Q: A tyrosine stands out on one helix of our target, the endoribonuclease YbeY from unclassified Nitrospinota. The target sequence is: MQVMIQNHSRTKIDRQRVKRRVSHIFKKLGYLKSEISILFIDDIEMRVLNKRYRGKDKTTDVLSFSQIDGYKNSKLRTLNTELLLGDVVISVETAKRQAKERGHSFNREVLILLTHGILHLLGYDHEGDRKKAVEMRRKEKELMSLGVSELGS

The starting 63-residue minibinder is: MTKNEQIMFYRLLLYLYAIAAVLEGDPEKKREFERAIEYVKRYMKENGLKAKTHEEAKVKGAS

The predicted pose of the binder on its target:
């Protein structure tokens, strides 16, 4: 499994914590040979990407660019090949604001957004019908309860 | 080109697009970054990029 991390934000990111979180998610979901790119930026760059790729001229917390759209998750887990899942892009400035609003640490918010972005790469969606939204939130909660090191931050 | 190299160049394109857009008030620097973007795109094409472009990928956002 390969986790490519680049931080172009003004805030330091705990790269090992991110790698451990991705590793737990991939092991739990069966993507042991999968690859992912993670990019941390600030709001100015995120606003540009969000406008360019989603047509929304405002910042957001996470963008996911899926390389595997159209594959079913069960089929992906049975593939014994290296798969590039895509890119997850996180705005650090938005993550800081959301952590404050939600009453938890910055590091926890980053892990929440990372989990959310990975589920989007895998085809989960919370903007569909209620059944899809419930399933995605249930999966998010399941994945956030993993990894003892993330719980101790 | 290895898969890791493709990922690295793909991420570089995304970052360069973000930087170029915030340089609207400096046309000379914006053009410089746009030339770098085209060089990276050409290099990836000539070296067998197999990944979807960011324009081709399905994009989802907002938690």
């Amino acid at each position: 499994m390969q986790v490519m991390i680049q931080n172009h934000s003004r805030t330091k990111i705990d790269r090992q914590r991110v790698k451990r979180r991705v590793s737990h998610i991939f092991k739990k979901l069966g993507y042991l040979k999968s690859e992912i790119s993670i990019l941390f930026i600030d709001d100015i760059e995120m606003r540009v990407l969000n406008k360019r790729y989603r047509g929304k001229d405002k910042t957001t917390d996470v963008l996911s660019f899926s390389q595997i759209d159209g594959y079913k998750n069960s089929k992906l887990r049975t593939l014994n090949t290296e798969l590039l899942l895509g890119d997850v892009v996180i705005s650090v400035e938005t993550a800081k604001r959301q952590a404050k609003e939600r009453g938890h640490s910055f590091n926890r918010e980053v892990l929440i957004l990372l989990t959310h972005g990975i589920l989007h790469l895998l085809g989960y969606d919370h903007e569909g019908d209620r059944k899809k939204a419930v399933e995605m939130r249930r999966k998010e909660k399941e994945l956030m309860s993993l990894g003892v090191s993330e719980l101790g931050s | 080109m290895t898969k890791n190299e493709q990922i690295m160049f793909y991420r570089l394109l995304l970052y360069l697009y973000a930087i170029a857009a915030v340089l609207e008030g400096d046309p000379e620097k914006k053009r410089e970054f746009e030339r770098a973007i085209e060089y990276v795109k050409r290099y990836m094409k000539e070296n067998g990029l197999k990944a979807k472009t960011h324009e081709e990928a399905k994009v989802k956002g907002a938690s």

How are replacements in the binder judged?

A: Each design is compared with the best so far, the baseline. The structures are computed models, and the binding outcomes are computational predictions from their interfaces, not measurements.

Q: Suppose L14I+Y15L is introduced. What happens to binding?

A: It is predicted to improve greatly, and this design becomes the baseline. The starting binder has no reliable placement, whereas binder Leu15 now nestles against target Leu39, Tyr53 and Phe65. Binder Ile14 makes no lasting contact. Leucine may fit this hydrophobic patch better than tyrosine, though neither replacement is tested alone.

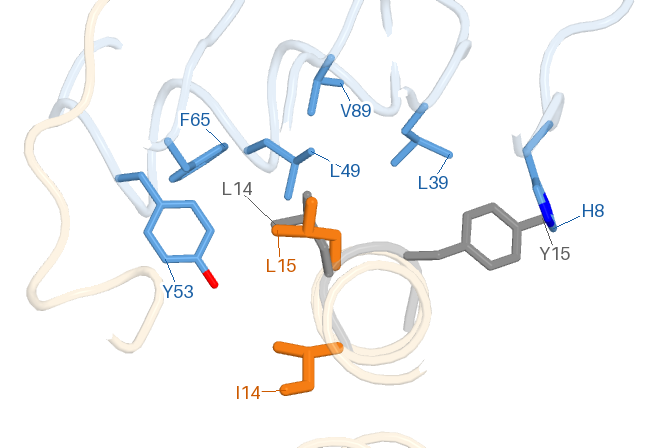
L14I+Y15L near target Leu39, Tyr53 and Phe65, with old side chains gray, new ones orange and target residues blue. Dashes in these pictures mark polar contacts in a single prediction; the description keeps to bonds found in a majority of the models.

Q: Is L16F+V22L neutral for binding?

A: No, it is predicted to be very detrimental. Binder Leu16 rests on target His8 and Leu39, and binder Val22 on target Val48. With both enlarged, no convincing complex emerges, perhaps through crowding.

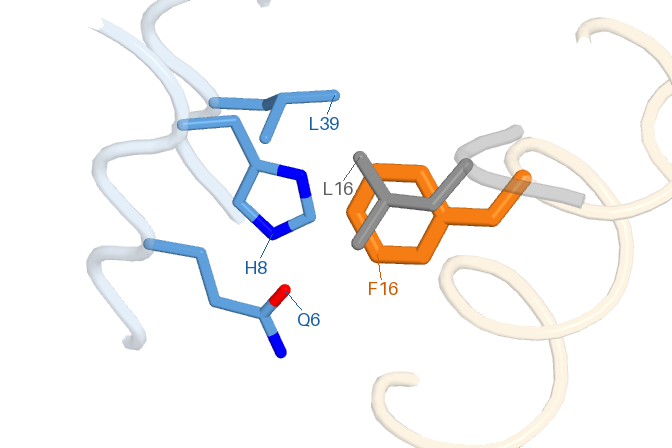
L16F near target Gln6, His8 and Leu39.

Q: Does L23F+K60L favour or disfavour binding?

A: It strongly disfavours predicted binding. Binder Leu23 covers target Ile44 and Val48, while binder Lys60 pairs backbones with target Ser64 and touches its His120. Afterwards, the binder's position is uncertain.

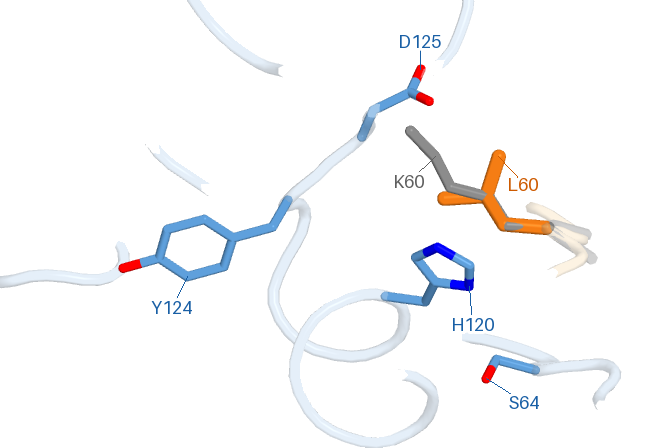
K60L near target Ser64, His120 and Tyr124.

Q: What would I7V+R11N do?

A: Binding is expected to weaken sharply, and no dependable placement remains. Binder Ile7 touches target Leu84, and binder Arg11 forms a salt bridge with target Asp87, which uncharged asparagine cannot reproduce.

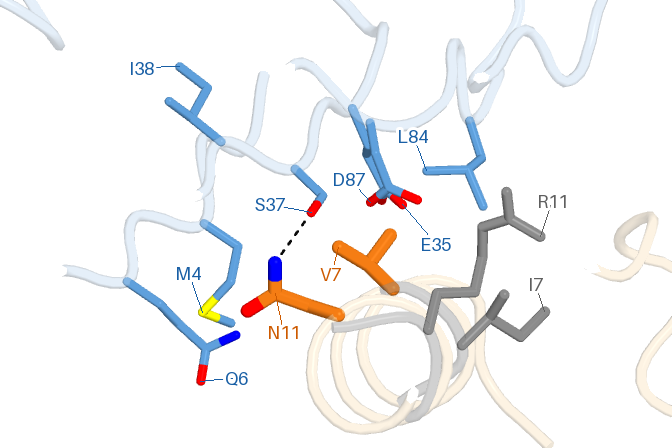
I7V+R11N near target Leu84 and Asp87.

Q: Is E5L+A51G a neutral change?

A: No, predicted binding is far worse, with no settled arrangement. Leucine cannot make binder Glu5's hydrogen bond to target Gln2. Binder Ala51 only grazes target Gln67, but glycine might loosen its loop.

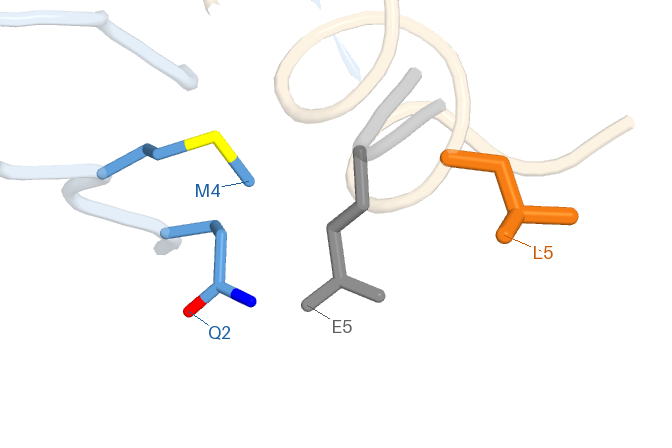
E5L, laid onto the baseline's pose, near target Gln2 and Met4.

Q: Comment on whether I7Y+L23V favours binding.

A: It heavily disfavours modelled binding. Binder Ile7 and Leu23 lie at opposite ends of the first helix, one on target Leu84, the other on target Ile44 and Val48. Resizing both leaves the complex poorly defined.

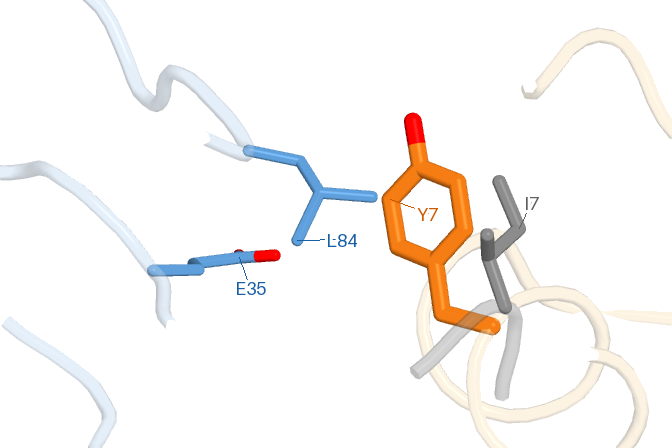
I7Y near target Glu35 and Leu84.

Q: Suppose the binder carries F9W+I19V.

A: Predicted binding becomes much weaker. Binder Phe9 meets target Met4, and binder Ile19 sits among target Ile41, Glu45 and Leu49. With a bigger ring and a shorter branch, the binder cannot be placed reliably.

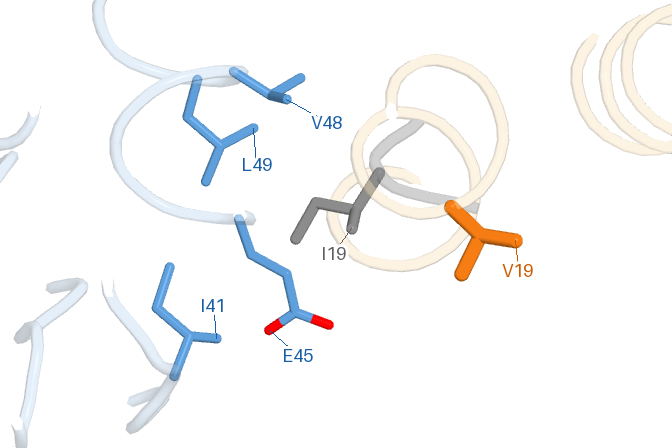
I19V near target Ile41, Glu45 and Leu49.

Q: Is M8R+F33Y neutral?

A: No, it is predicted to be highly beneficial and becomes the baseline. Binder Arg8 keeps methionine's packing against target Gln2, Met4, Glu35, Ile36, Ser37 and Leu84. It adds a salt bridge to Glu35 and hydrogen bonds to the backbones of Gln2 and Ile36. Binder Tyr33 loses phenylalanine's contact with target Arg52. Arginine's long stem and charged tip plausibly suit this site, although its effect is not isolated.

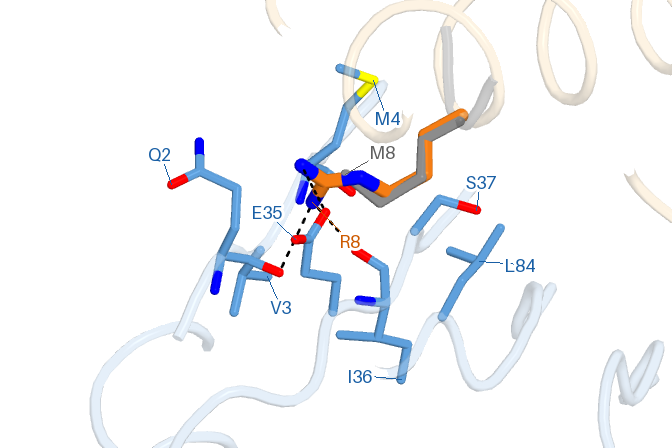
M8R near target Gln2, Glu35 and Ile36.

Q: Does L23F+A57E help or hinder binding?

A: It is expected to hinder it severely, leaving no trustworthy placement. Binder Leu23 lies on target Ile44 and Val48, and binder Ala57 on target Phe65. Added bulk or charge may suit these nonpolar contacts poorly.

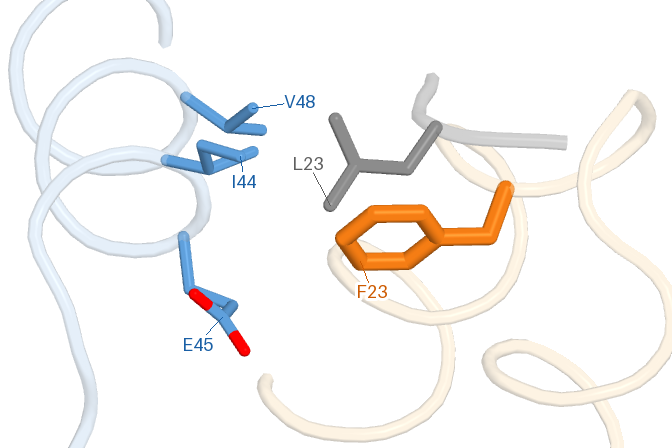
L23F near target Ile44 and Val48.

Q: What happens with L16R+E34D?

A: Little change is predicted, so the baseline stays. Binder Arg16 still touches target His8, trading leucine's contact with target Leu39 for a hydrogen bond to target Gln6. The binder's shorter Asp34 loses the salt bridge to target Arg52, but binder Glu55 takes it up, possibly compensating.

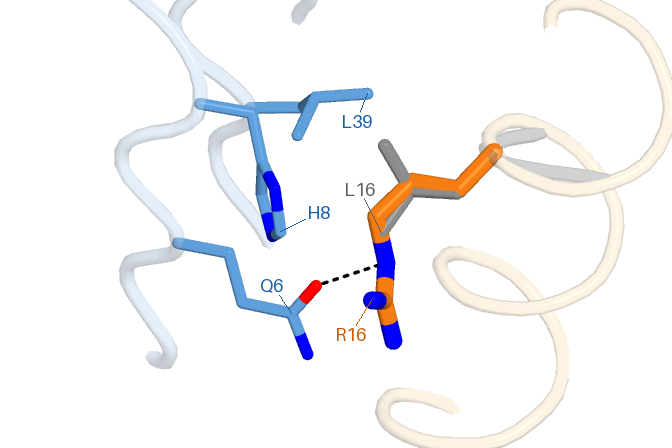
L16R near target Gln6, His8 and Leu39.

Q: Is I19K+K58R neutral as far as binding goes?

A: No, computed binding is far poorer and the arrangement unresolved. Lysine brings charge where binder Ile19 meets target Ile41 and Leu49, perhaps costly despite target Glu45 nearby. Binder Lys58 bonds to target Ser66 through its backbone, which arginine could also do.

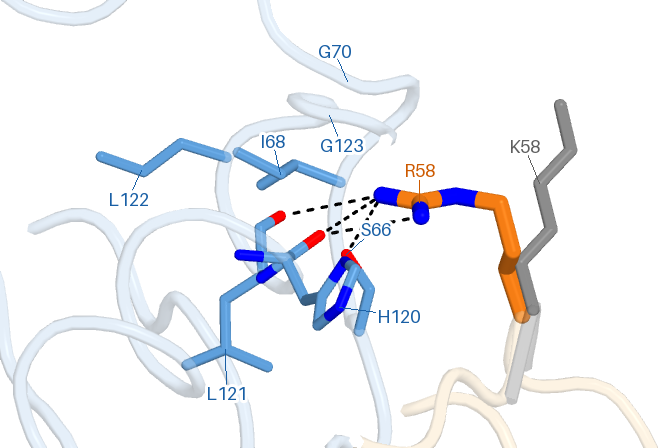
K58R near target Ser66 and Ile68.

Q: Does F9Y+A18L favour or disfavour binding?

A: Neither, by prediction, and it is not kept. Binder Tyr9 retains the contact with target Met4, and binder Leu18 reaches target Tyr53 as well as Arg52. Losses elsewhere, including binder Ile19 against target Ile41, may offset this.

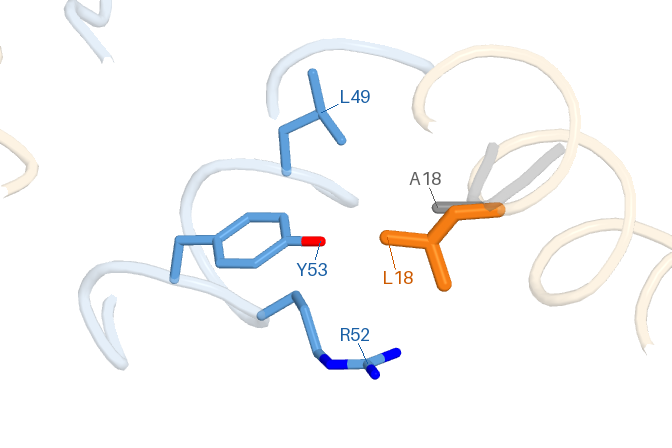
A18L near target Arg52 and Tyr53.

Q: Suppose E55M+G61D is introduced.

A: Binding is expected to weaken. Binder Met55 stays on target Tyr53, and binder Asp61 hydrogen-bonds to target His126, which glycine only brushes. However, the binder's first helix loses packing against target Ser37 and Ile41. The local contacts alone do not explain the decline.

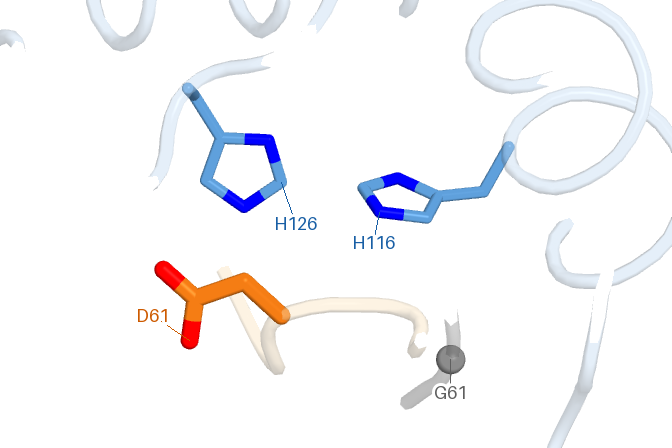
G61D near target His116 and His126, with the old binder laid onto the new pose.

Q: Is N4V+S63R neutral?

A: No, it is predicted to be detrimental. Binder Val4 loses asparagine's hydrogen bond to target Glu35. Binder Arg63 gains packing but loses serine's side-chain bond to target Asp61 and approaches target Arg102, where like charges may repel.

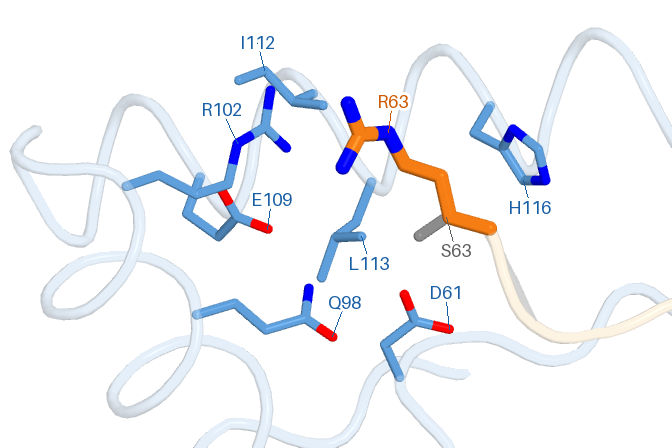
S63R near target Asp61, Arg102 and His116.

Q: Comment on whether L15F+H54N favours binding.

A: It disfavours predicted binding. Binder Phe15 adds target Leu49 and Asp87 to leucine's contacts, but binder Asn54 loses histidine's contact with target Phe65 and hydrogen bond to Asp87. Touching more residues need not make a better design.

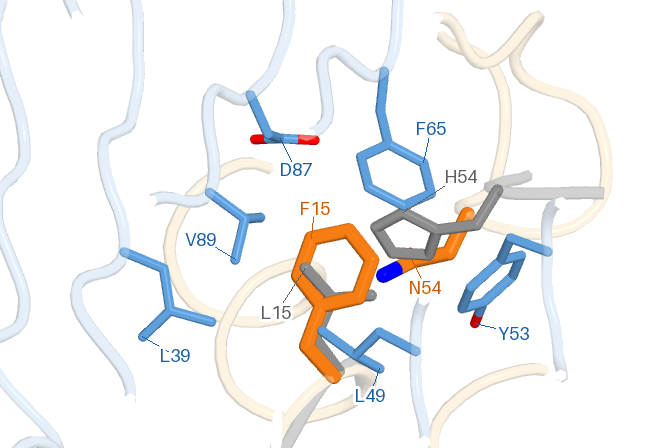
L15F+H54N near target Tyr53, Phe65 and Asp87.

Q: What would I19V+V59Y do?

A: Binding is predicted to weaken greatly. Binder position 19 exchanges target Ile41 for Val48. Binder Val59 packs against target Arg54 and Phe65, whereas tyrosine merely skims the surface. Nearby hydrogen bonds to target Ser66, His116 and Tyr124 disappear, suggesting a dislodged binder tail.

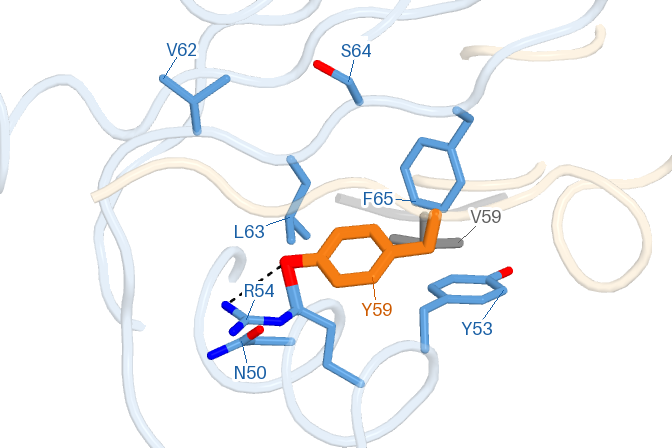
V59Y near target Tyr53, Arg54 and Phe65.

Q: Is I14A+A51K a neutral change?

A: No, it is expected to be very harmful. Binder position 14 hardly reaches target Tyr53 either way, and position 51 loses only a glancing contact with target Gln67. Yet the binder shifts, losing contacts with target Glu35 and Met4. The replaced residues' contacts do not explain why.

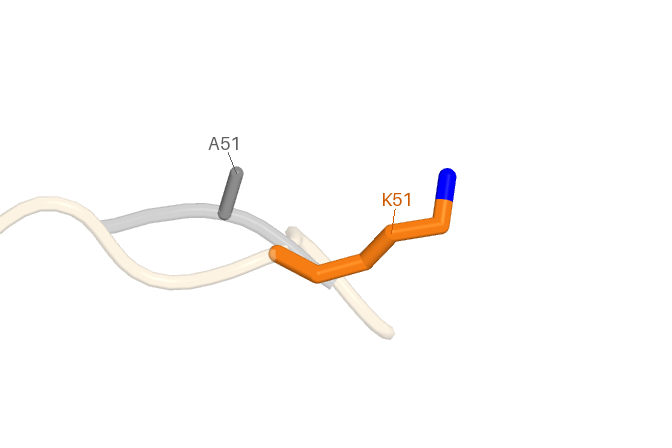
A51K, with the old binder laid onto the new pose and no target residue close enough to draw.

Q: Does L16E+I19Y help or hinder binding?

A: It greatly hinders modelled binding. Binder Glu16 keeps target His8 but loses Leu39, while binder Tyr19 leaves target Ile41 and Leu49 for Ile44 and Val48. The ring may not fit where isoleucine does.

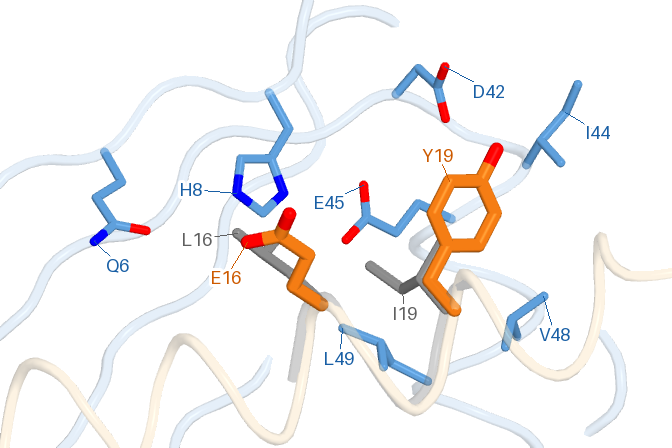
L16E+I19Y near target His8, Ile44, Glu45 and Val48.

Q: Suppose the replacements are L12F+A62P.

A: Predicted binding changes little, and the baseline stays. Binder Phe12 spreads beyond target Met4 and Ser37 across their strands. Binder Pro62, lacking an amide hydrogen, keeps alanine's backbone bond to target His126 but loses those to Thr60, Val62 and His116. Gains and losses may cancel.

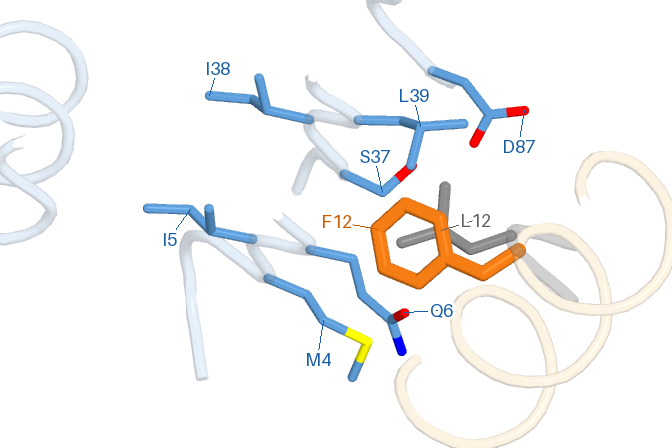
L12F near target Met4, Gln6, Ser37 and Leu39.

Q: Which design is best overall?

A: The one carrying M8R+L14I+Y15L+F33Y, predicted to bind far better than the start: MTKNEQIRFYRLLILLYAIAAVLEGDPEKKREYERAIEYVKRYMKENGLKAKTHEEAKVKGAS

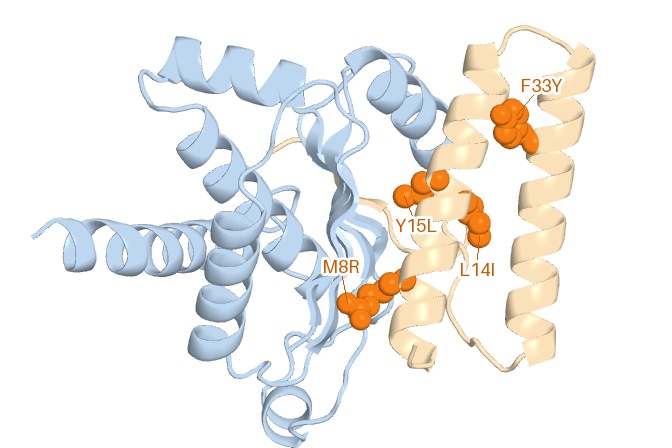
The final complex, with the target pale blue, the binder pale orange and side chains that differ from the start as orange spheres.

Q: What does this target want from a binder?

A: The predictions favour a helix with medium-sized aliphatic side chains: binder Leu15 against target Leu39, Tyr53 and Phe65, and binder Ile19 and Leu23 along the target's Ile41 to Leu49 stretch. They also favour arginines at binder positions 8 and 11, facing target Glu35 and Asp87. Further along, they favour binder His54 and a compact Val59 around target Phe65, then a tail that pairs backbones with target Val62, Ser64 and Ser66 and ends in a small polar residue.

Because replacements come in pairs, these individual preferences are inferences. Binder positions 9, 12, 16 and 18 accept some variation. The things to avoid appear to be resizing positions 19 and 23, adding bulk at 59, placing positive charge near target Arg102, and giving up the polar bonds to target Glu35 and Asp87.